The starting design is a 66-residue minibinder with three helices, modelled against a mostly helical surface of pantothenate kinase from Piscirickettsia. All the structures and outcomes here are computed from predictions of the interface, and none is measured.

Target sequence: MDFSQAEQTIAQISDTLDADHFDQVIPACHDSITLLEQVCAAIDAANQANYSKQLFFNDHVTLQRILTTAMETIFKCRAIQNSFEFQTLLIKEQELTVSSDSCNLHPEQTHTAIKQLINTSKTLHLQLIHLNNLVMTLLER

Starting binder: NRLIDMSKIGGIDYAEWKLAFNKRDKKVLREMKKDQPDKAEEIDEYLKELDEEDKIAEKFIKEERQ

Predicted starting complex, target first:
Amino acid sequence: MDFSQAEQTIAQISDTLDADHFDQVIPACHDSITLLEQVCAAIDAANQANYSKQLFFNDHVTLQRILTTAMETIFKCRAIQNSFEFQTLLIKEQELTVSSDSCNLHPEQTHTAIKQLINTSKTLHLQLIHLNNLVMTLLER
Amino acid sequence: NRLIDMSKIGGIDYAEWKLAFNKRDKKVLREMKKDQPDKAEEIDEYLKELDEEDKIAEKFIKEERQ
Repeated sequence: MDFSQAEQTIAQISDTLDADHFDQVIPACHDSITLLEQVCAAIDAANQANYSKQLFFNDHVTLQRILTTAMETIFKCRAIQNSFEFQTLLIKEQELTVSSDSCNLHPEQTHTAIKQLINTSKTLHLQLIHLNNLVMTLLER
Repeated sequence: NRLIDMSKIGGIDYAEWKLAFNKRDKKVLREMKKDQPDKAEEIDEYLKELDEEDKIAEKFIKEERQ
């Protein structure tokens, strides 16, 4: 079984979440959820294939790298969630200080968008935990 | 190697997770050498890599707790 595509995909997800820019995190999380569903399905299929054999060394190393990268990505998801909760507070403070009549700020729409992003990041976080559980099942056989 | 970015990823919590995971993985790899002797040299090289990762993680934890 070749897990190299799954390794490349999780590495791409992790690298995409290194962005420090707010506008890049929303599409990154959304795209990452779709890709991760495909990775989880592939690993789940391998678990259901009724393997009773010890993994070949190369597969073991690849699965370990998937697990490590997913764990790193989980920590990145937590950092994203914490950062956006903080930005919600900053936006509310800016709204209170920029209560002028010509402001083009849309505080309720901005707050809703940030909250949706936080929820999307939490969804990704849960899927990464699911992936880790699937990979651990393979590694422990 | 991903261990040099520990302060950006999860700090001490990540380093401790990695140490625990590497400890479990070394046990599996030592058993794997018995079943896959044609890979024994590659497995030994990978075990050395895990040992180096452990040294880096242990140093990071020690420095962060000072």

The binder's second helix supplies most of the contacts. At one end, its Tyr14 and Trp17 cover target Thr68, Met71, Glu72 and Phe75. Midway along, its Asp25 hydrogen bonds to target His60 and Gln64. At the other end, its Leu29 and Met32 join the third helix around target Phe57, while Gln36, in the binder's connecting loop, hydrogen bonds to the target's backbone. Each step makes swaps in the baseline, meaning the best binder so far.

After Trp17Val and Asp25Tyr, how well does this binder bind?

Probably far less well than before. No reliable pose emerges, so the new contacts are unknown. Valine has little of the surface that Trp17 lays against target Thr68 and Met71, and tyrosine may be too bulky where Asp25 bonds to target His60 and Gln64. Either could be responsible, and the starting design remains the baseline.

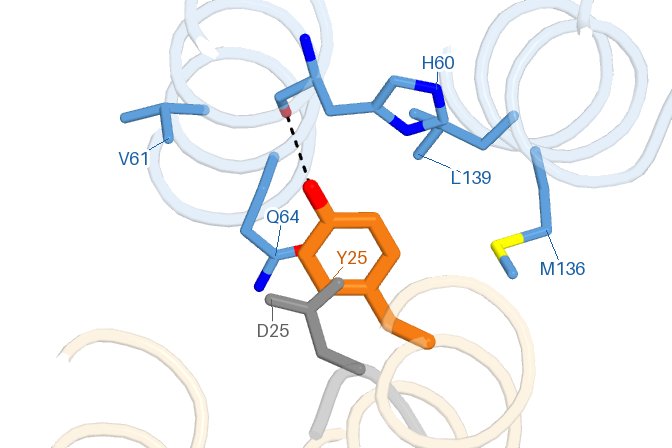
Asp25Tyr is shown with the old side chain in gray, the new one in orange, and target residues including His60 and Gln64 in blue. These views use one predicted model apiece and draw its polar contacts as dashes; only those that persist from model to model count as bonds in the text.

What are Lys39Glu and Glu42Asp likely to do to binding?

Likely enhance it, and both swaps enter the baseline. These third-helix positions rest against target Phe57 before and after, so the contacts do not explain the gain. The reversed charge at 39 or the shorter acid at 42 may suit the surroundings better.

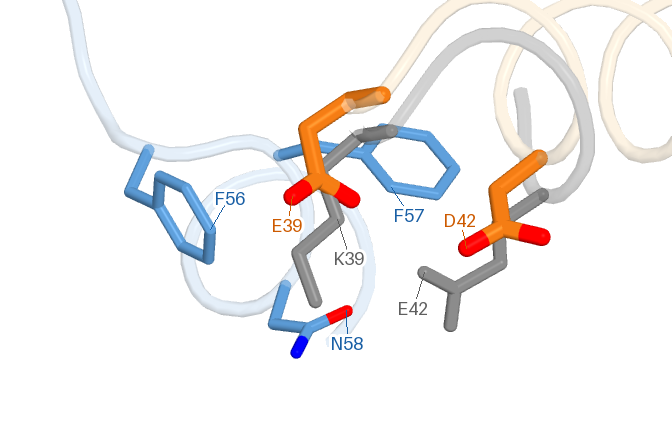
Lys39Glu and Glu42Asp appear beside target Phe56, Phe57 and Asn58.

Can Met32Tyr and Gln36Tyr be regarded as beneficial for engagement of the target?

No, they are predicted to be highly detrimental. Binder Met32 lies against target Gln54, Phe57 and His60, and binder Gln36 hydrogen bonds to the target loop at Gln54, Leu55 and Phe57. The tyrosines end up elsewhere, with Tyr32 on target Leu139 and Tyr36 grazing target Arg141. Two large rings may not fit the original site.

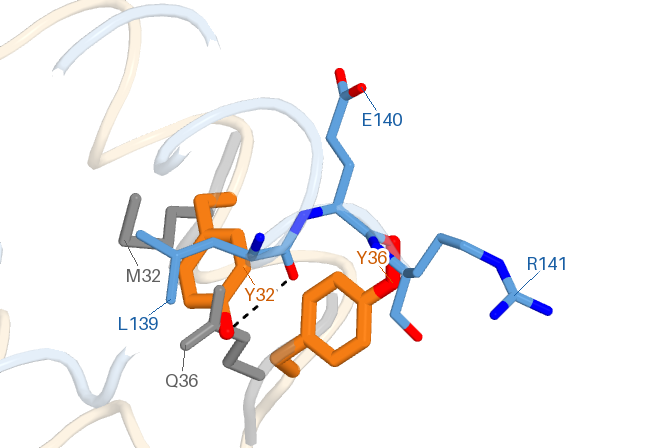
Met32Tyr and Gln36Tyr are shown near target Leu139, Glu140 and Arg141, with the old binder laid onto the new pose.

With Met32Gln and Glu39Lys, how well does the binder hold on?

Probably far less well, and it can no longer be placed with confidence. Both positions touch target Phe57 in the baseline. Since the starting binder docks with Lys39, suspicion falls more on trading hydrophobic methionine for polar glutamine, though that swap is not tested alone.

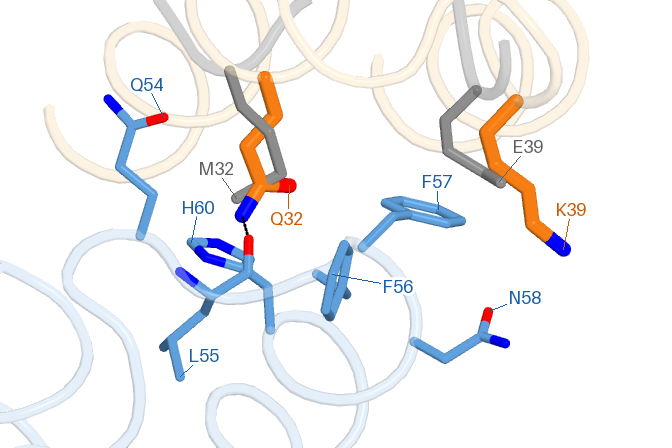
Met32Gln and Glu39Lys are drawn with target Gln54 through Asn58 and His60.

What are Asp25Val and Ile43Ala likely to do to binding?

Likely diminish it greatly, with no dependable pose to inspect. Valine's side chain cannot make the hydrogen bond from binder Asp25 to target His60, and alanine offers much less surface than Ile43 presents to target Phe57. Either loss could matter.

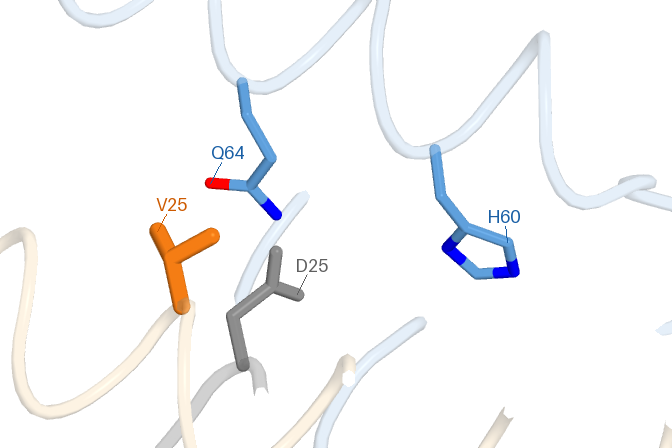
Asp25Val is shown with target His60 and Gln64.

Do Tyr14Ile and Glu39Leu help the binder engage the target?

No, they are expected to hinder it. Binder Ile14 still meets target Phe75 but lacks the tyrosine's hydrogen bond and packing with target Glu72, while binder Leu39 only brushes target Phe57. The pose shifts, bringing the first helix against target Phe22, Lys76 and Ile80. Those new contacts apparently do not make up for the losses.

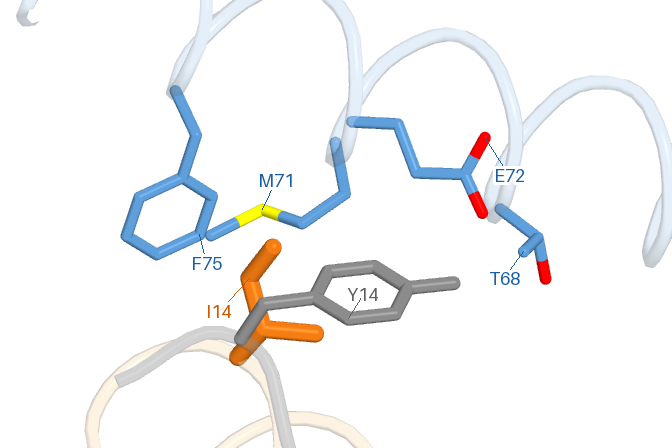
Tyr14Ile appears among target Thr68, Met71, Glu72 and Phe75.

After Trp17His and Arg24Asn, how well does this binder bind?

Probably about as well as before, so the baseline stands. The smaller ring of binder His17 keeps target Met71 and exchanges Thr68 for Phe75. Binder Asn24 gives up the salt bridge to target Glu140, but another forms between binder Asp13 and target Arg78, which may compensate.

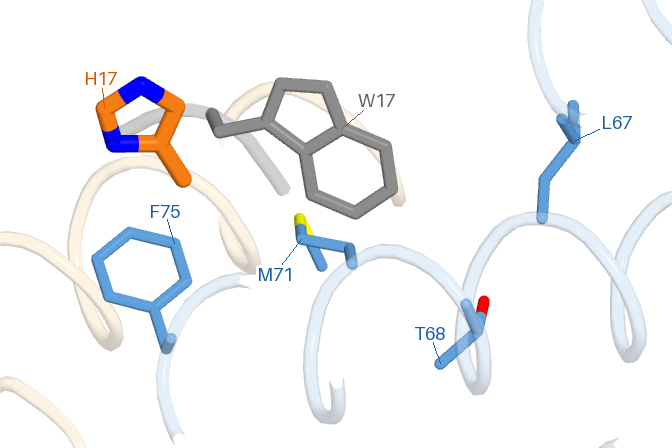
Trp17His is drawn with target Leu67, Thr68, Met71 and Phe75.

What effect are Asp25Pro and Tyr46Phe likely to have?

They likely weaken binding. Binder Phe46 touches target Phe57 and Val61 as the tyrosine does. Binder Pro25 stays against target Gln64 but loses the hydrogen bond to His60. Proline also tends to disturb helices, making it the more plausible cause.

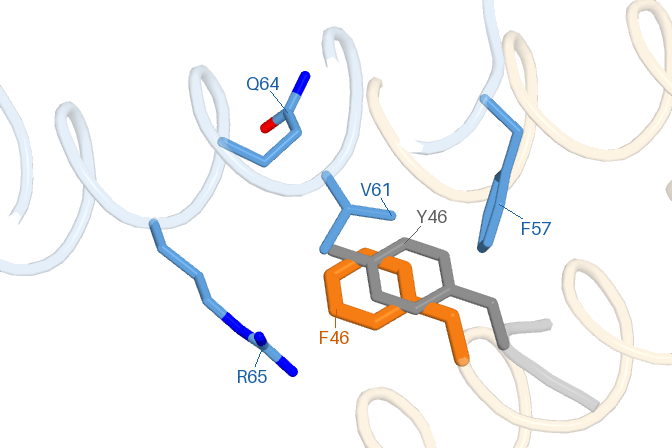
Tyr46Phe is shown beside target Phe57, Val61, Gln64 and Arg65.

Can Asn1Ser and Leu29Ala be counted as beneficial?

No, they are predicted to be inconsequential, and neither is kept. Binder Asn1 only skims target Arg65, whereas Leu29 leans on target Phe57 and His60. Neither replacement makes a lasting contact. Leu29 may be dispensable, or a new salt bridge from binder Glu49 to target Arg65 may offset its loss.

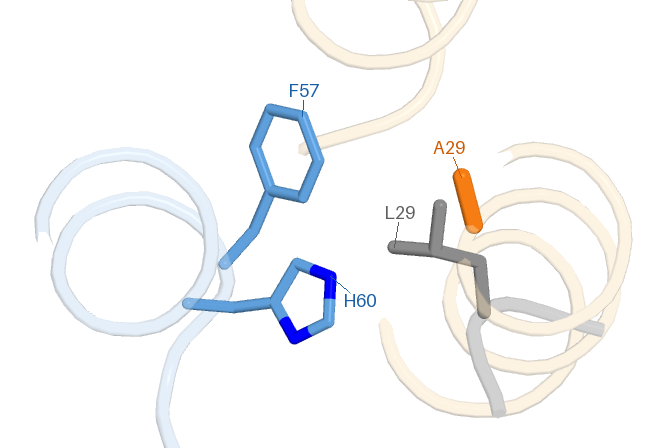
Leu29Ala appears with target Phe57 and His60.

Following Lys18Arg and Glu39His, how well does the binder bind?

Probably less well than before. Binder Lys18 hydrogen bonds to target Thr68, while arginine merely rests against it. Binder His39 keeps the contact with target Phe57 but removes a negative charge. The lost bond or the lost charge could account for the decline.

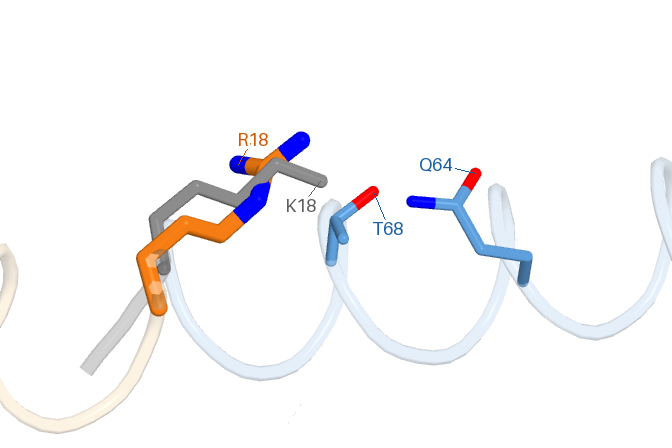
Lys18Arg is drawn beside target Gln64 and Thr68.

What are Asp25Ile and Met32Tyr likely to do to binding?

Likely diminish it sharply. Binder Tyr32 meets target Phe56 and Phe57 and even bonds to the latter's backbone, but it gives up methionine's contacts with target Gln54 and His60. Binder Ile25 touches target Gln64 without bonding to His60, and binder Val28 loses that histidine too. Leaving His60 with so little support may outweigh the new bond.

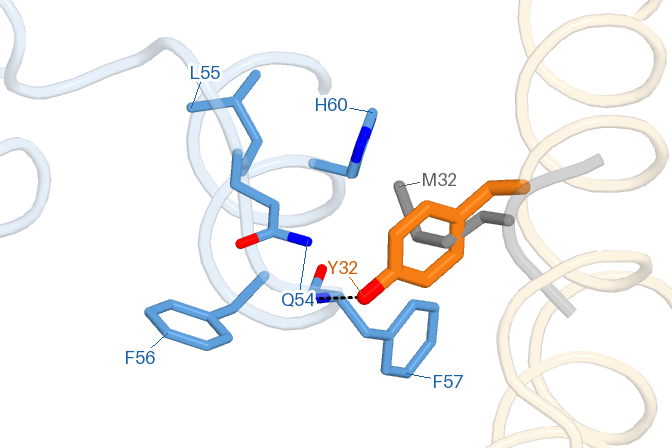
Met32Tyr is shown with target Gln54 through Phe57 and His60.

Are Gln36Trp and Glu39Asp good for engagement of the target?

No, the computed effect is strongly detrimental. Binder Asp39 keeps target Phe57, and binder Trp36 keeps target Phe56, but the glutamine's hydrogen bonds to target Gln54 and the backbone of Leu55 and Phe57 disappear. An amide can both donate and accept hydrogen bonds, which probably suits this exposed backbone better than a bulky ring does.

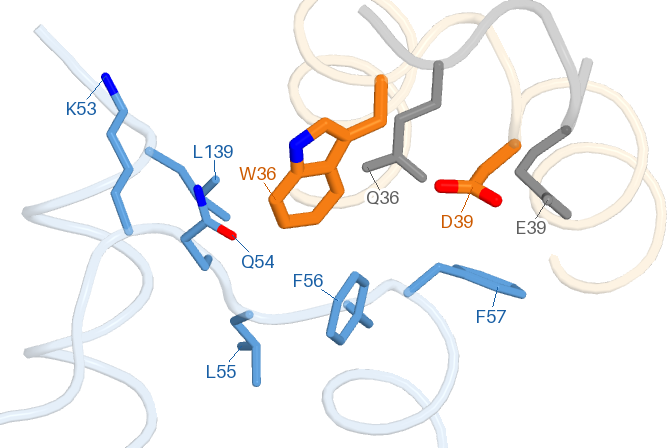
Gln36Trp and Glu39Asp appear with target Lys53 through Phe57 and Leu139.

After Ile9Phe and Asp25Leu, how well does this binder bind?

Probably far less well. In the first helix, Phe9 retains target Glu72 and trades Phe75 for Lys76. Binder Leu25 lies against target Gln64 with no bond to His60. Every replacement of Asp25 has accompanied a decline, which suggests that its small polar side chain matters, although each came with a second swap.

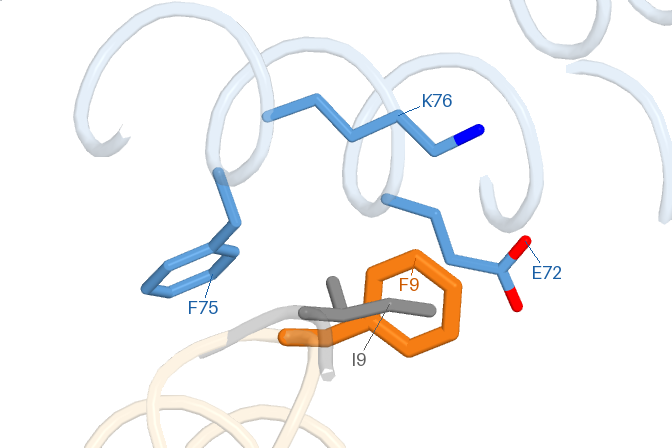
Ile9Phe is drawn with target Glu72, Phe75 and Lys76.

What are Phe21Tyr and Arg24Met likely to change about binding?

Likely next to nothing, and the baseline stays. Binder Tyr21 preserves the contacts with target Gln64 and Leu67. Binder Met24 loses the salt bridge to target Glu140 and hardly reaches Met136, a further hint that this bridge is optional.

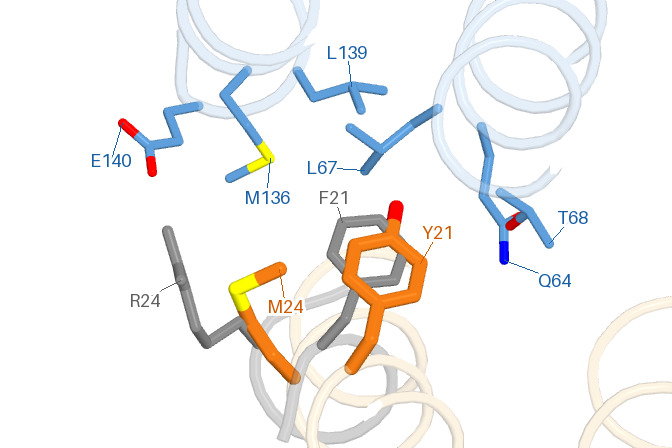
Phe21Tyr and Arg24Met are shown with target residues including Gln64, Leu67, Met136 and Glu140.

Can Phe21Leu and Tyr46Ser be regarded as beneficial for engagement of the target?

Yes, they are predicted to be beneficial, and both join the baseline. Binder Leu21 keeps target Leu67 but leaves Gln64, and binder Ser46 keeps target Phe57 but leaves Val61. Elsewhere, binder Met6 replaces Ile9 against target Glu72, binder Arg24 reaches target Met136, and binder Lys18 loses its bond to target Thr68. Smaller side chains may let the helices settle more comfortably, though the contacts give no clear explanation.

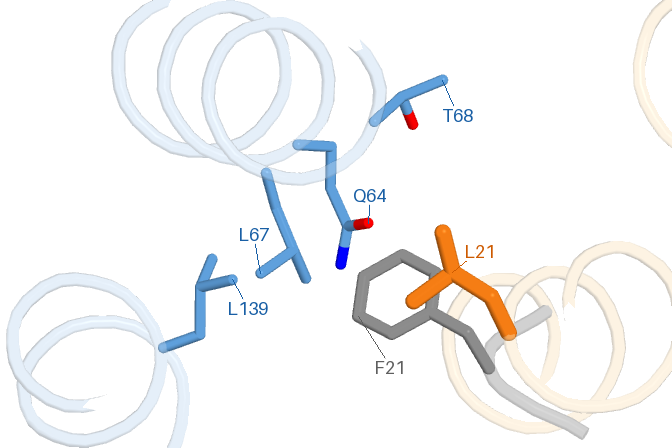
Phe21Leu appears among target Gln64, Leu67, Thr68 and Leu139.

With Val28Ile and Ser46Tyr, how well does the binder bind?

Probably about as well as the new baseline, so neither is adopted. Binder Ile28 touches target His60 as valine does. The restored Tyr46 regains target Val61, and hydrogen bonds return from binder Lys18 and Asp25 to target Thr68 and Gln64, respectively. The even result hints that the preceding gain owes more to Leu21 than to Ser46, but the swap at 28 leaves this uncertain.

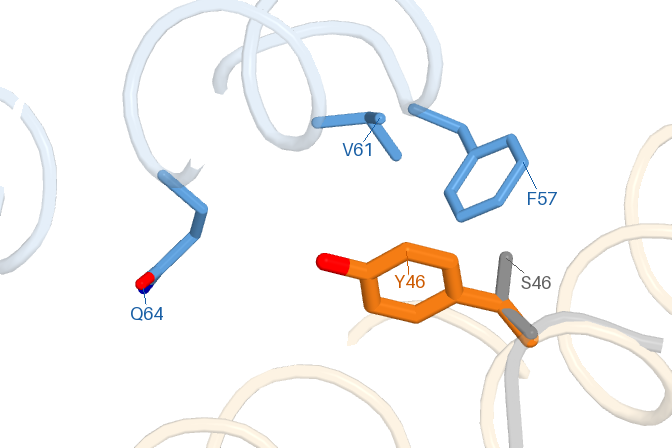
Ser46Tyr is drawn with target Phe57, Val61 and Gln64.

What are Tyr14Gln and Ile43Val likely to do to binding?

Likely diminish it severely. Binder Val43 still meets target Phe57, and binder Gln14 still meets target Phe75, but target Glu72 loses its contacts with binder positions 14, 2 and 6. The pose shifts and the first helix reaches target Phe22 and Ile80, much as in the step with Tyr14Ile. That repetition suggests that Tyr14 helps fix the binder's orientation.

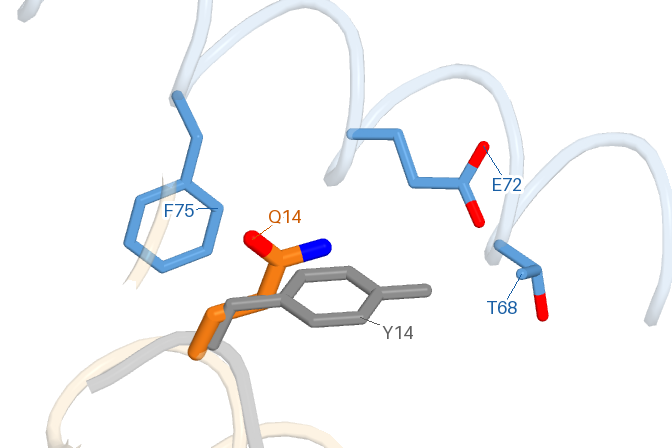
Tyr14Gln is shown beside target Thr68, Glu72 and Phe75.

Which design comes out best?

It is the one carrying Phe21Leu, Lys39Glu, Glu42Asp and Tyr46Ser. Its interface is modelled with confidence, and it is predicted to bind far better than the starting design.

Final binder: NRLIDMSKIGGIDYAEWKLALNKRDKKVLREMKKDQPDEAEDIDESLKELDEEDKIAEKFIKEERQ

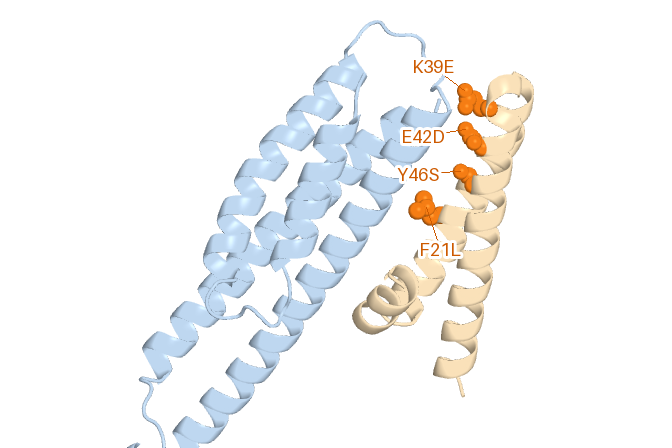
The whole final complex shows the target in pale blue, the binder in pale orange, and the side chains that differ from the start as orange spheres.

What does this target want from a binder?

The predictions favor three polar anchors on the binder: Tyr14, bonding to target Glu72 with its ring on Phe75; Asp25, bonding to target His60; and Gln36, bonding to the backbone of target Leu55 and Phe57. Around target Phe57, they favor flexible, hydrophobic Met32 alongside Ile43, with the acidic pair Glu39 and Asp42 nearby. They also favor leucine at binder position 21, against target Leu67, with either serine or tyrosine tolerated at 46. Because the swaps come in pairs, these individual roles are inferences.

Binder positions 17, 24, 28 and 29 appear more forgiving. The predictions disfavor designs that make position 25 hydrophobic, put large rings at 32 or 36, make 32 polar, or remove the tyrosine at 14. Contacts gained elsewhere do not rescue the modelled binding of any design here that loses one of the anchors.